Editing a minibinder against a short chain dehydrogenase

The starting design was a 64-residue minibinder that laid its first strand alongside a strand of its target, a short chain dehydrogenase from Hyphomicrobiales, and rested its helix against a neighbouring target helix. Every structure and binding effect described here was predicted by computer, not measured.

The target, possibly one domain of the protein: MNRSKPDVALVTGASFGIGLATAKALLNAGYRVFGTNRRANFQNLEGITMLPCDVTDEASVTRLVETVLTEAGSIDLLVNNAARNFAPRSQRS

The starting design: MDYQIITIYKKDENGEIRVKIIIFDKDGNVIEVLEGSPDKPPAVEPEAQSPDDQKLAERVLKYL

Computed backbone of the complex, before any changes:
Amino acid sequence: MNRSKPDVALVTGASFGIGLATAKALLNAGYRVFGTNRRANFQNLEGITMLPCDVTDEASVTRLVETVLTEAGSIDLLVNNAARNFAPRSQRS
Amino acid sequence: MDYQIITIYKKDENGEIRVKIIIFDKDGNVIEVLEGSPDKPPAVEPEAQSPDDQKLAERVLKYL
């Protein structure tokens, strides 16, 4: 039914684990689901539209939001799924 | 033991943003659900959400 748009969910870290499971649950609930990881290339992963996003890069986050708004017209729900409970992010070099 | 946390942001009927934090164990079982708002967030460990994830949420919240 395209007379009204489904609610739109944006799920970060949606390529595996709890993030993927969350995104799939939202699909089953009728959401249009966009997921992210750093290397996504607008592919369909099990019904999830996967968009590239590096959460450490503000420009990347801005582009992510703009892409979802362009593709779906709204963001109705955000799921942040990137927290690590014992291994803080550290600099790499 | 490790656990994983997701944070859910959704706008209610009054245009107010609601925040829900769900804590999972290693097997994916929900062990705790906390609710709040951006102005009065749920009480969780300080590192439960990284600074980068907080910035992403702030950007997205402008468009909810």

Binder Thr7 and Tyr9 paired with the backbone of target Asn80 and Leu78. On the binder's helix, Leu56 and Val60 covered a largely hydrophobic surface around target Leu78, while Arg59 formed a salt bridge with target Glu58. Each step edited the running best, initially this design.

The first step, D2N with I31V, left predicted binding essentially unchanged, and neither edit was kept. In the binder's first strand, Asp2 had grazed target Asn85, and the neutral Asn2 only grazed target Arg84 as well. Binder position 31, in the third strand, had no lasting contact either way.

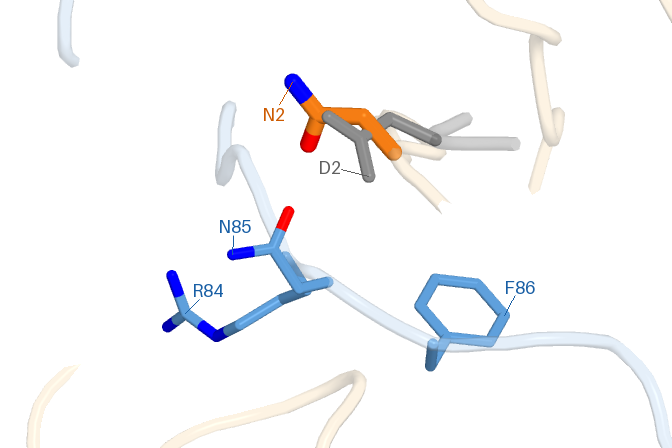
D2N near target Arg84, Asn85 and Phe86, with the old side chain gray, the new one orange and target residues blue. Here and below, any dashes link polar atoms that lie close in one sampled model; the text counts only contacts that most of the models share.

K10R with F24Y also came out level in the prediction and was set aside. Both swaps preserved the basic chemistry: binder Arg10 lay against target Leu77 as the lysine had, and the second-strand ring at position 24 still met target Ile18.

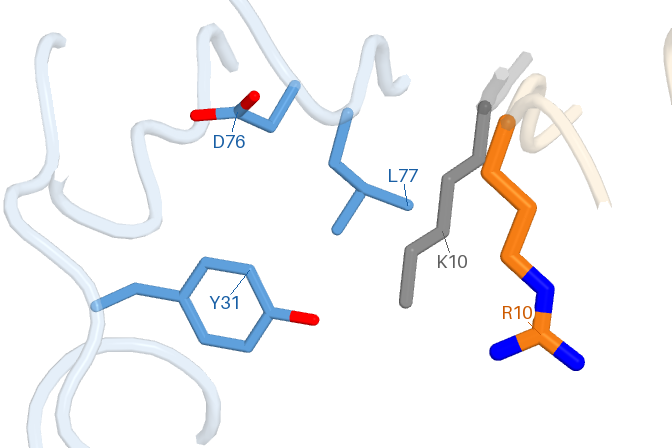
K10R with target Tyr31, Asp76 and Leu77.

With R59E and V60P, predicted binding was reduced. Reversing the charge at binder position 59 removed the salt bridge to target Glu58 and a hydrogen bond to target Thr62. Binder Pro60 still found hydrophobic partners, but proline lacks the backbone hydrogen that helices rely on. Either edit could have been responsible.

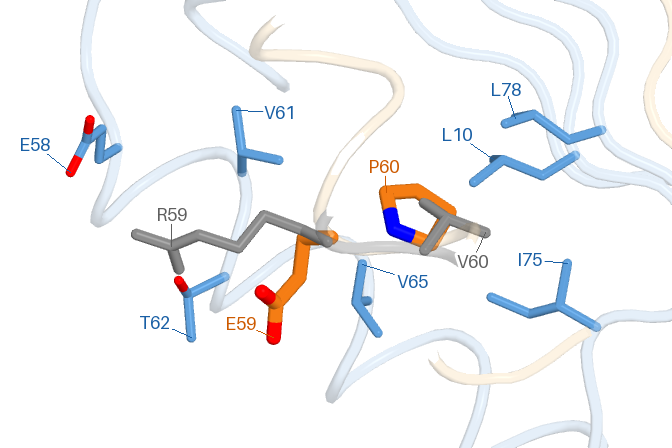
R59E and V60P with target Glu58, Thr62, Val65 and Leu78.

Y3L with L64K came out behind in the prediction. First-strand Leu3 gained a backbone hydrogen bond to target Asn85, but at the binder's tail, lysine gave up the leucine's hold on target Ile75 and Asp76. That lost packing may have outweighed the gain.

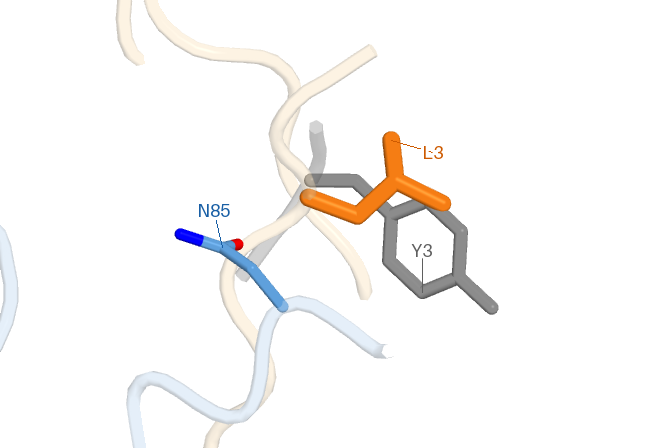
Y3L beside target Asn85.

The next step combined E47Q, A57G and R59L, and the modelled interface deteriorated. Binder Leu59 still touched target Val61 but could not replace arginine's polar bonds. Binder positions 47, in a loop, and 57 had little contact to lose, although glycine at 57 may have loosened the helix.

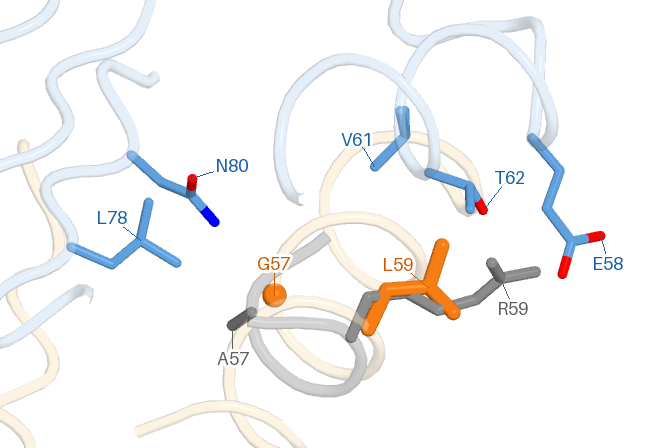
R59L and A57G with target Glu58, Val61, Thr62 and Leu78.

Predicted binding also fell with Q49N, D53E and A57L. In the binder's helix, Asp53 had made a backbone hydrogen bond to target Asn80 and touched target Ala82, whereas Glu53 held neither. Binder Leu56 also lost target Leu78. The other edited residues stayed marginal, and no single culprit could be identified.

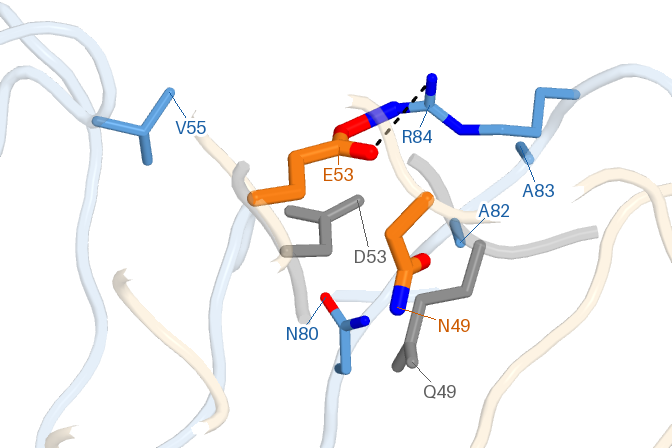
D53E and Q49N with target Asn80, Ala82 and Arg84.

R59K, V60A and L64I together finished behind the running best in the prediction. Binder Lys59 kept the positive charge but lost the bonds to target Glu58 and Thr62. The smaller Ala60 no longer reached target Ile75, and binder Ile64 let go of target Asp76. Even these mild swaps apparently thinned the interface.

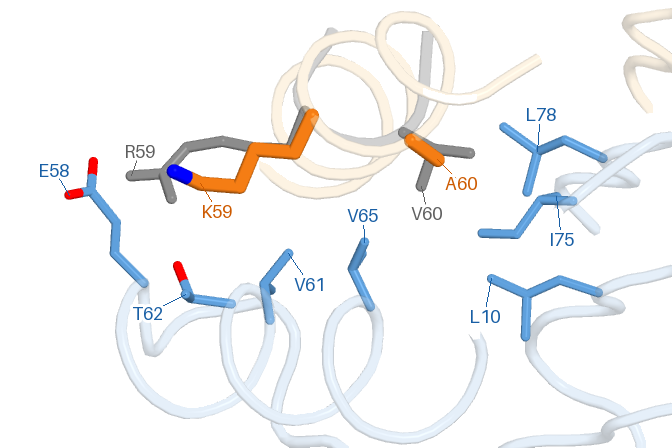
R59K and V60A with target Glu58, Thr62, Ile75 and Leu78.

Pairing L56Y with L64A reduced predicted binding. On the binder's helix, Tyr56 retained leucine's contacts with target Thr12, Val61 and Leu78 and added target Val55, Leu64 and Asn80. Meanwhile the binder's own position 64, trimmed to alanine, lost target Asp76. The cost at the tail may have masked a benefit from the ring.

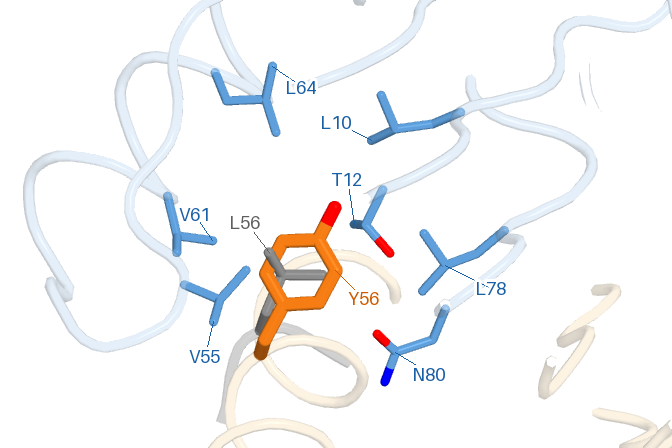
L56Y among target Thr12, Val55, Val61, Leu64, Leu78 and Asn80.

L56Y was then combined with D2N and I6T, and predicted binding improved, making this the running best. Binder Tyr56 made the same broad contacts, now with the tail leucine intact. In the first strand, Thr6 exchanged isoleucine's packing against target Val79 and Asn81 for a hydrogen bond to Asn81, a natural partner for a hydroxyl. Binder Tyr3 also engaged target Arg84 and Gln91. Since binder Asn2 remained peripheral, the other two edits seemed the likelier contributors, though neither was isolated.

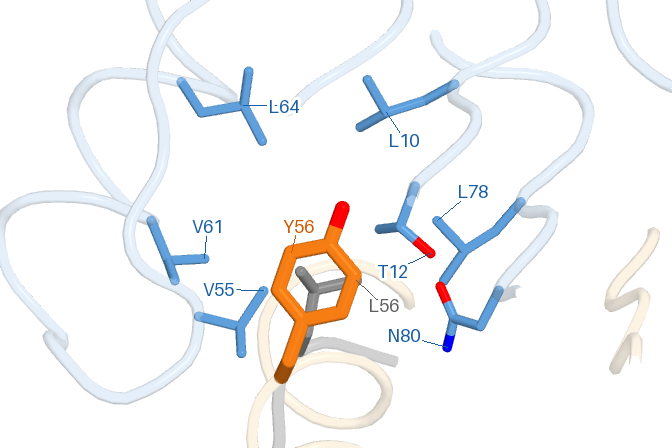
L56Y with target Leu10, Thr12, Val55, Val61 and Leu78.

Against this new running best, Y3Q with E32A came out behind in the prediction. Binder Gln3 kept the backbone pairing with target Arg84 and contact with Phe86, but lost the ring's reach to target Pro88 and Gln91. Third-strand Ala32 lost target Ser90. A broad aromatic face probably suited this stretch better than a slim amide.

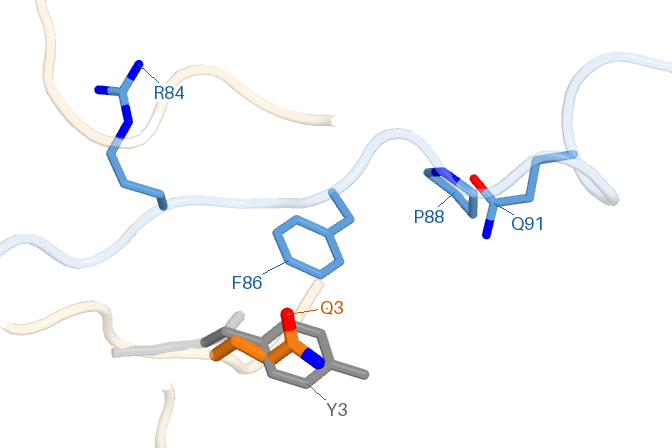
Y3Q with target Arg84, Phe86, Pro88 and Gln91.

F24Y with E45P made no appreciable difference to predicted binding and was not kept. Binder Tyr24 again met target Ile18. In the binder's loop, Pro45 stayed on target Phe86 but lost glutamate's contact with target Pro88 and its hydrogen bond to the Arg89 backbone. The contacts did not explain why those losses were tolerated.

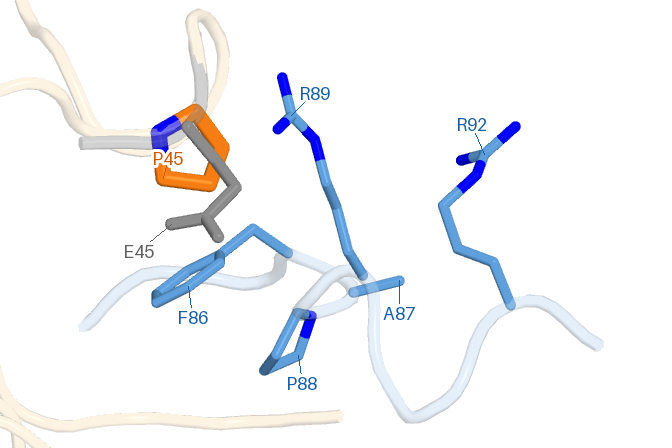
E45P with target Phe86, Pro88, Arg89 and Arg92.

With Q4N and I31V the modelled interface improved, and both edits were carried forward. The shorter first-strand Asn4 kept target Ile18 while releasing Ala83. Binder Val31 touched target Gln91, as isoleucine had by then, and added a backbone hydrogen bond to target Ser90. Binder Ala43 and Gln49 gained backbone hydrogen bonds to target Arg89 and Arg84, respectively. Smaller side chains may have let this end of the target settle closer, although I31V had shown no benefit in the first step, when it was out of contact.

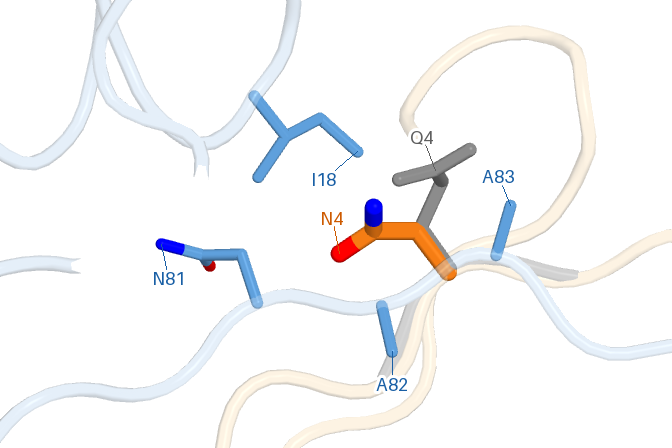
Q4N with target Ile18, Asn81, Ala82 and Ala83.

Next came E45Q with S50A, which reduced predicted binding. By now binder Glu45 formed salt bridges with target Arg89 and Arg92, and neutral glutamine lost them despite its similar shape. Binder position 50, also in the loop, only skimmed target Arg84 before and after. Charge was the likelier explanation, and proline may have been tolerated earlier because those bridges had not yet formed.

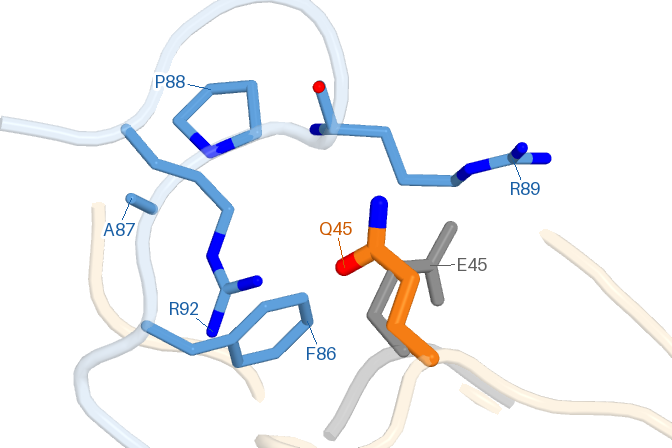
E45Q with target Phe86, Arg89 and Arg92.

The modelled interface deteriorated under I8L and E47Y. First-strand Leu8 touched target Leu77 and Val79 just as isoleucine had. Binder Tyr47, however, lost glutamate's backbone hydrogen bond to target Arg84 and its contact with Phe86, suggesting that the bulky ring fitted the loop poorly.

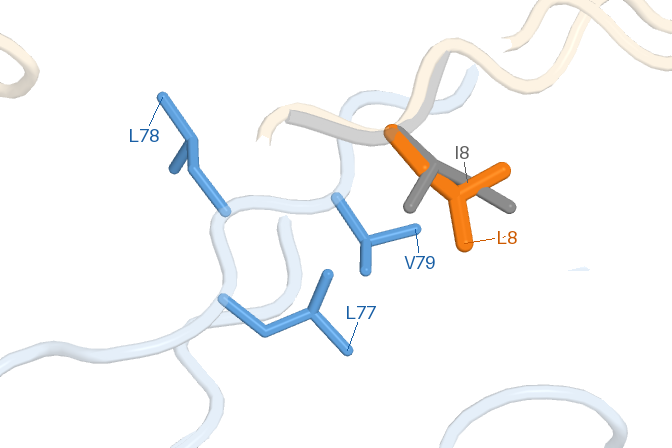
I8L with target Leu77, Leu78 and Val79.

M1T with P38E came out ahead in the prediction and became the running best. At the binder's tip, Thr1 kept methionine's backbone pairing with target Phe86 and added a backbone hydrogen bond to target Asn85. Binder Ile23 also reached target Pro88. Threonine favors extended backbones, which may have helped. Binder position 38 sat in a loop without steady target contact, so any contribution from it was presumably indirect.

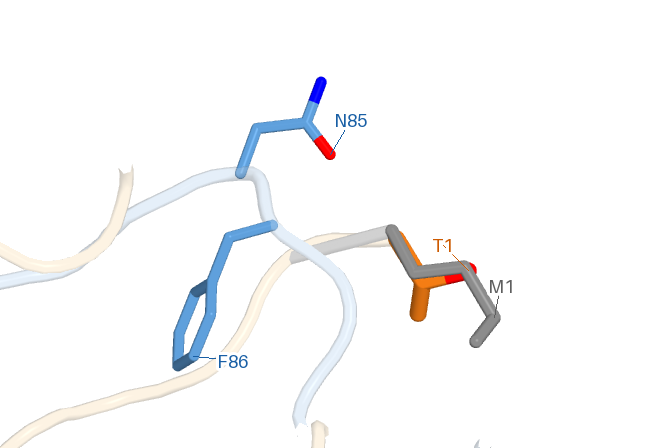
M1T beside target Asn85 and Phe86.

N2D and Y56L restored two starting residues, and predicted binding was reduced. Binder position 2 stayed peripheral, while Leu56 fell short of target Leu64 and Asn80. Because the swap at position 2 had looked neutral in the first step, this supported the inference that tyrosine filled the site better.

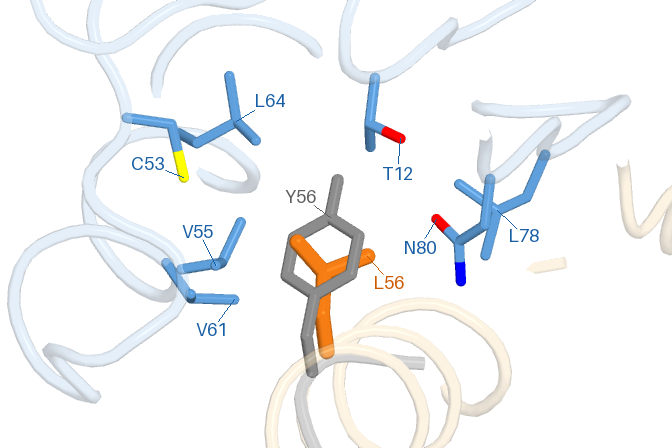
Y56L with target Thr12, Val61, Leu64, Leu78 and Asn80.

N4R with E45I fell far behind in the prediction. Binder Arg4 still touched target Ile18 but lost the hydrogen bond that Asn4 had by then made to the backbone of target Ala82. Binder Ile45 lay against target Phe86 and Pro88, yet could neither bond to the Arg89 backbone nor pair with Arg92. Losing polar anchors in both strand and loop plausibly explained the size of the drop.

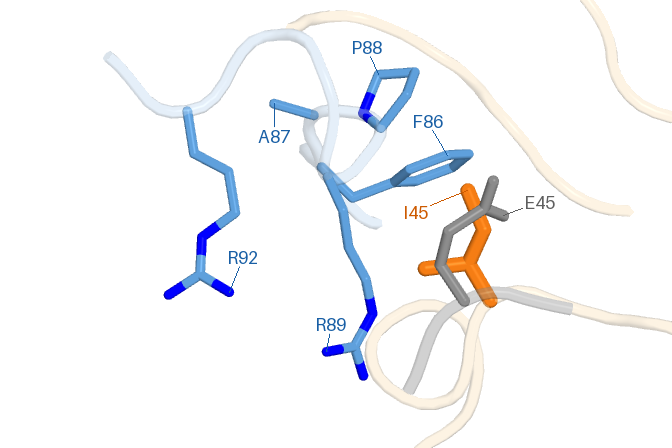
E45I with target Phe86, Pro88, Arg89 and Arg92.

After T7Y and Q49E, predicted binding was sharply reduced. Binder Tyr7 kept its backbone pairing with target Asn80, and loop residue Glu49 traded a backbone hydrogen bond to target Arg84 for a salt bridge. Those local contacts did not explain so large a fall. Binder Thr1, Tyr3 and Ile23 all lost contacts, hinting at a wider disturbance.

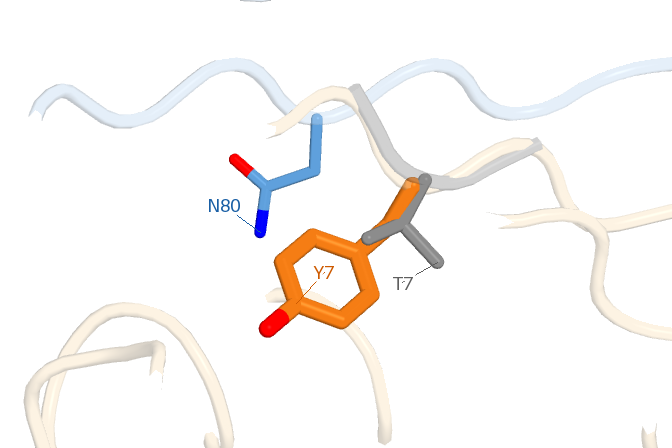
T7Y beside target Asn80.

K11R with D53G left predicted binding about where it was, so the running best stood. First-strand Lys11 had merely brushed target Asp76, and arginine found no steady partner. Binder Asp53 was by now only lightly engaged, which probably left glycine little to lose.

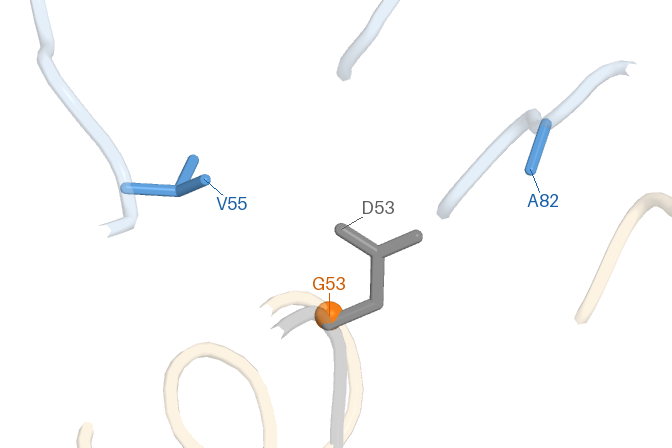
D53G with target Val55 and Ala82.

The overall best design carried M1T, D2N, Q4N, I6T, I31V, P38E and L56Y. It came out far ahead of the start in the prediction, with a confidently modelled interface.

Its sequence: TNYNITTIYKKDENGEIRVKIIIFDKDGNVVEVLEGSEDKPPAVEPEAQSPDDQKYAERVLKYL

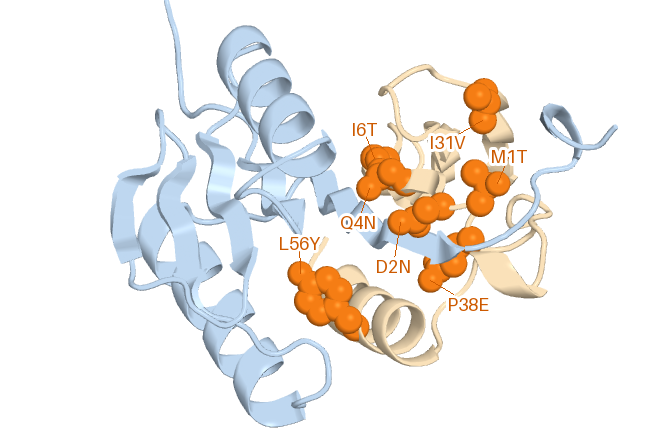
The whole final complex, with the target pale blue, the binder pale orange and side chains that differ from the start as orange spheres.

For this target, the predictions favored a binder strand whose positions 1, 3, 5, 7 and 9 paired with the target backbone from Phe86 to Leu78. Along it, they favored threonine at 1 and 7, an aromatic ring at 3, and short hydrogen-bonding side chains at 4 and 6. Toward the target's far end, they favored binder Val31 beside target Ser90 and Gln91, and an acidic residue at binder position 45 facing target Arg89 and Arg92. On the helix side, the preferred binder residues were Tyr56 across the hydrophobic surface, Arg59 opposite target Glu58, and Val60 and Leu64 for packing.

Because edits came in groups, the cautions are inferences. The predictions argued against replacing binder Arg59 or Leu64, putting proline or alanine at 60, placing bulky rings at 7 or 47, and removing the charge at 45 once it had paired with the target's arginines.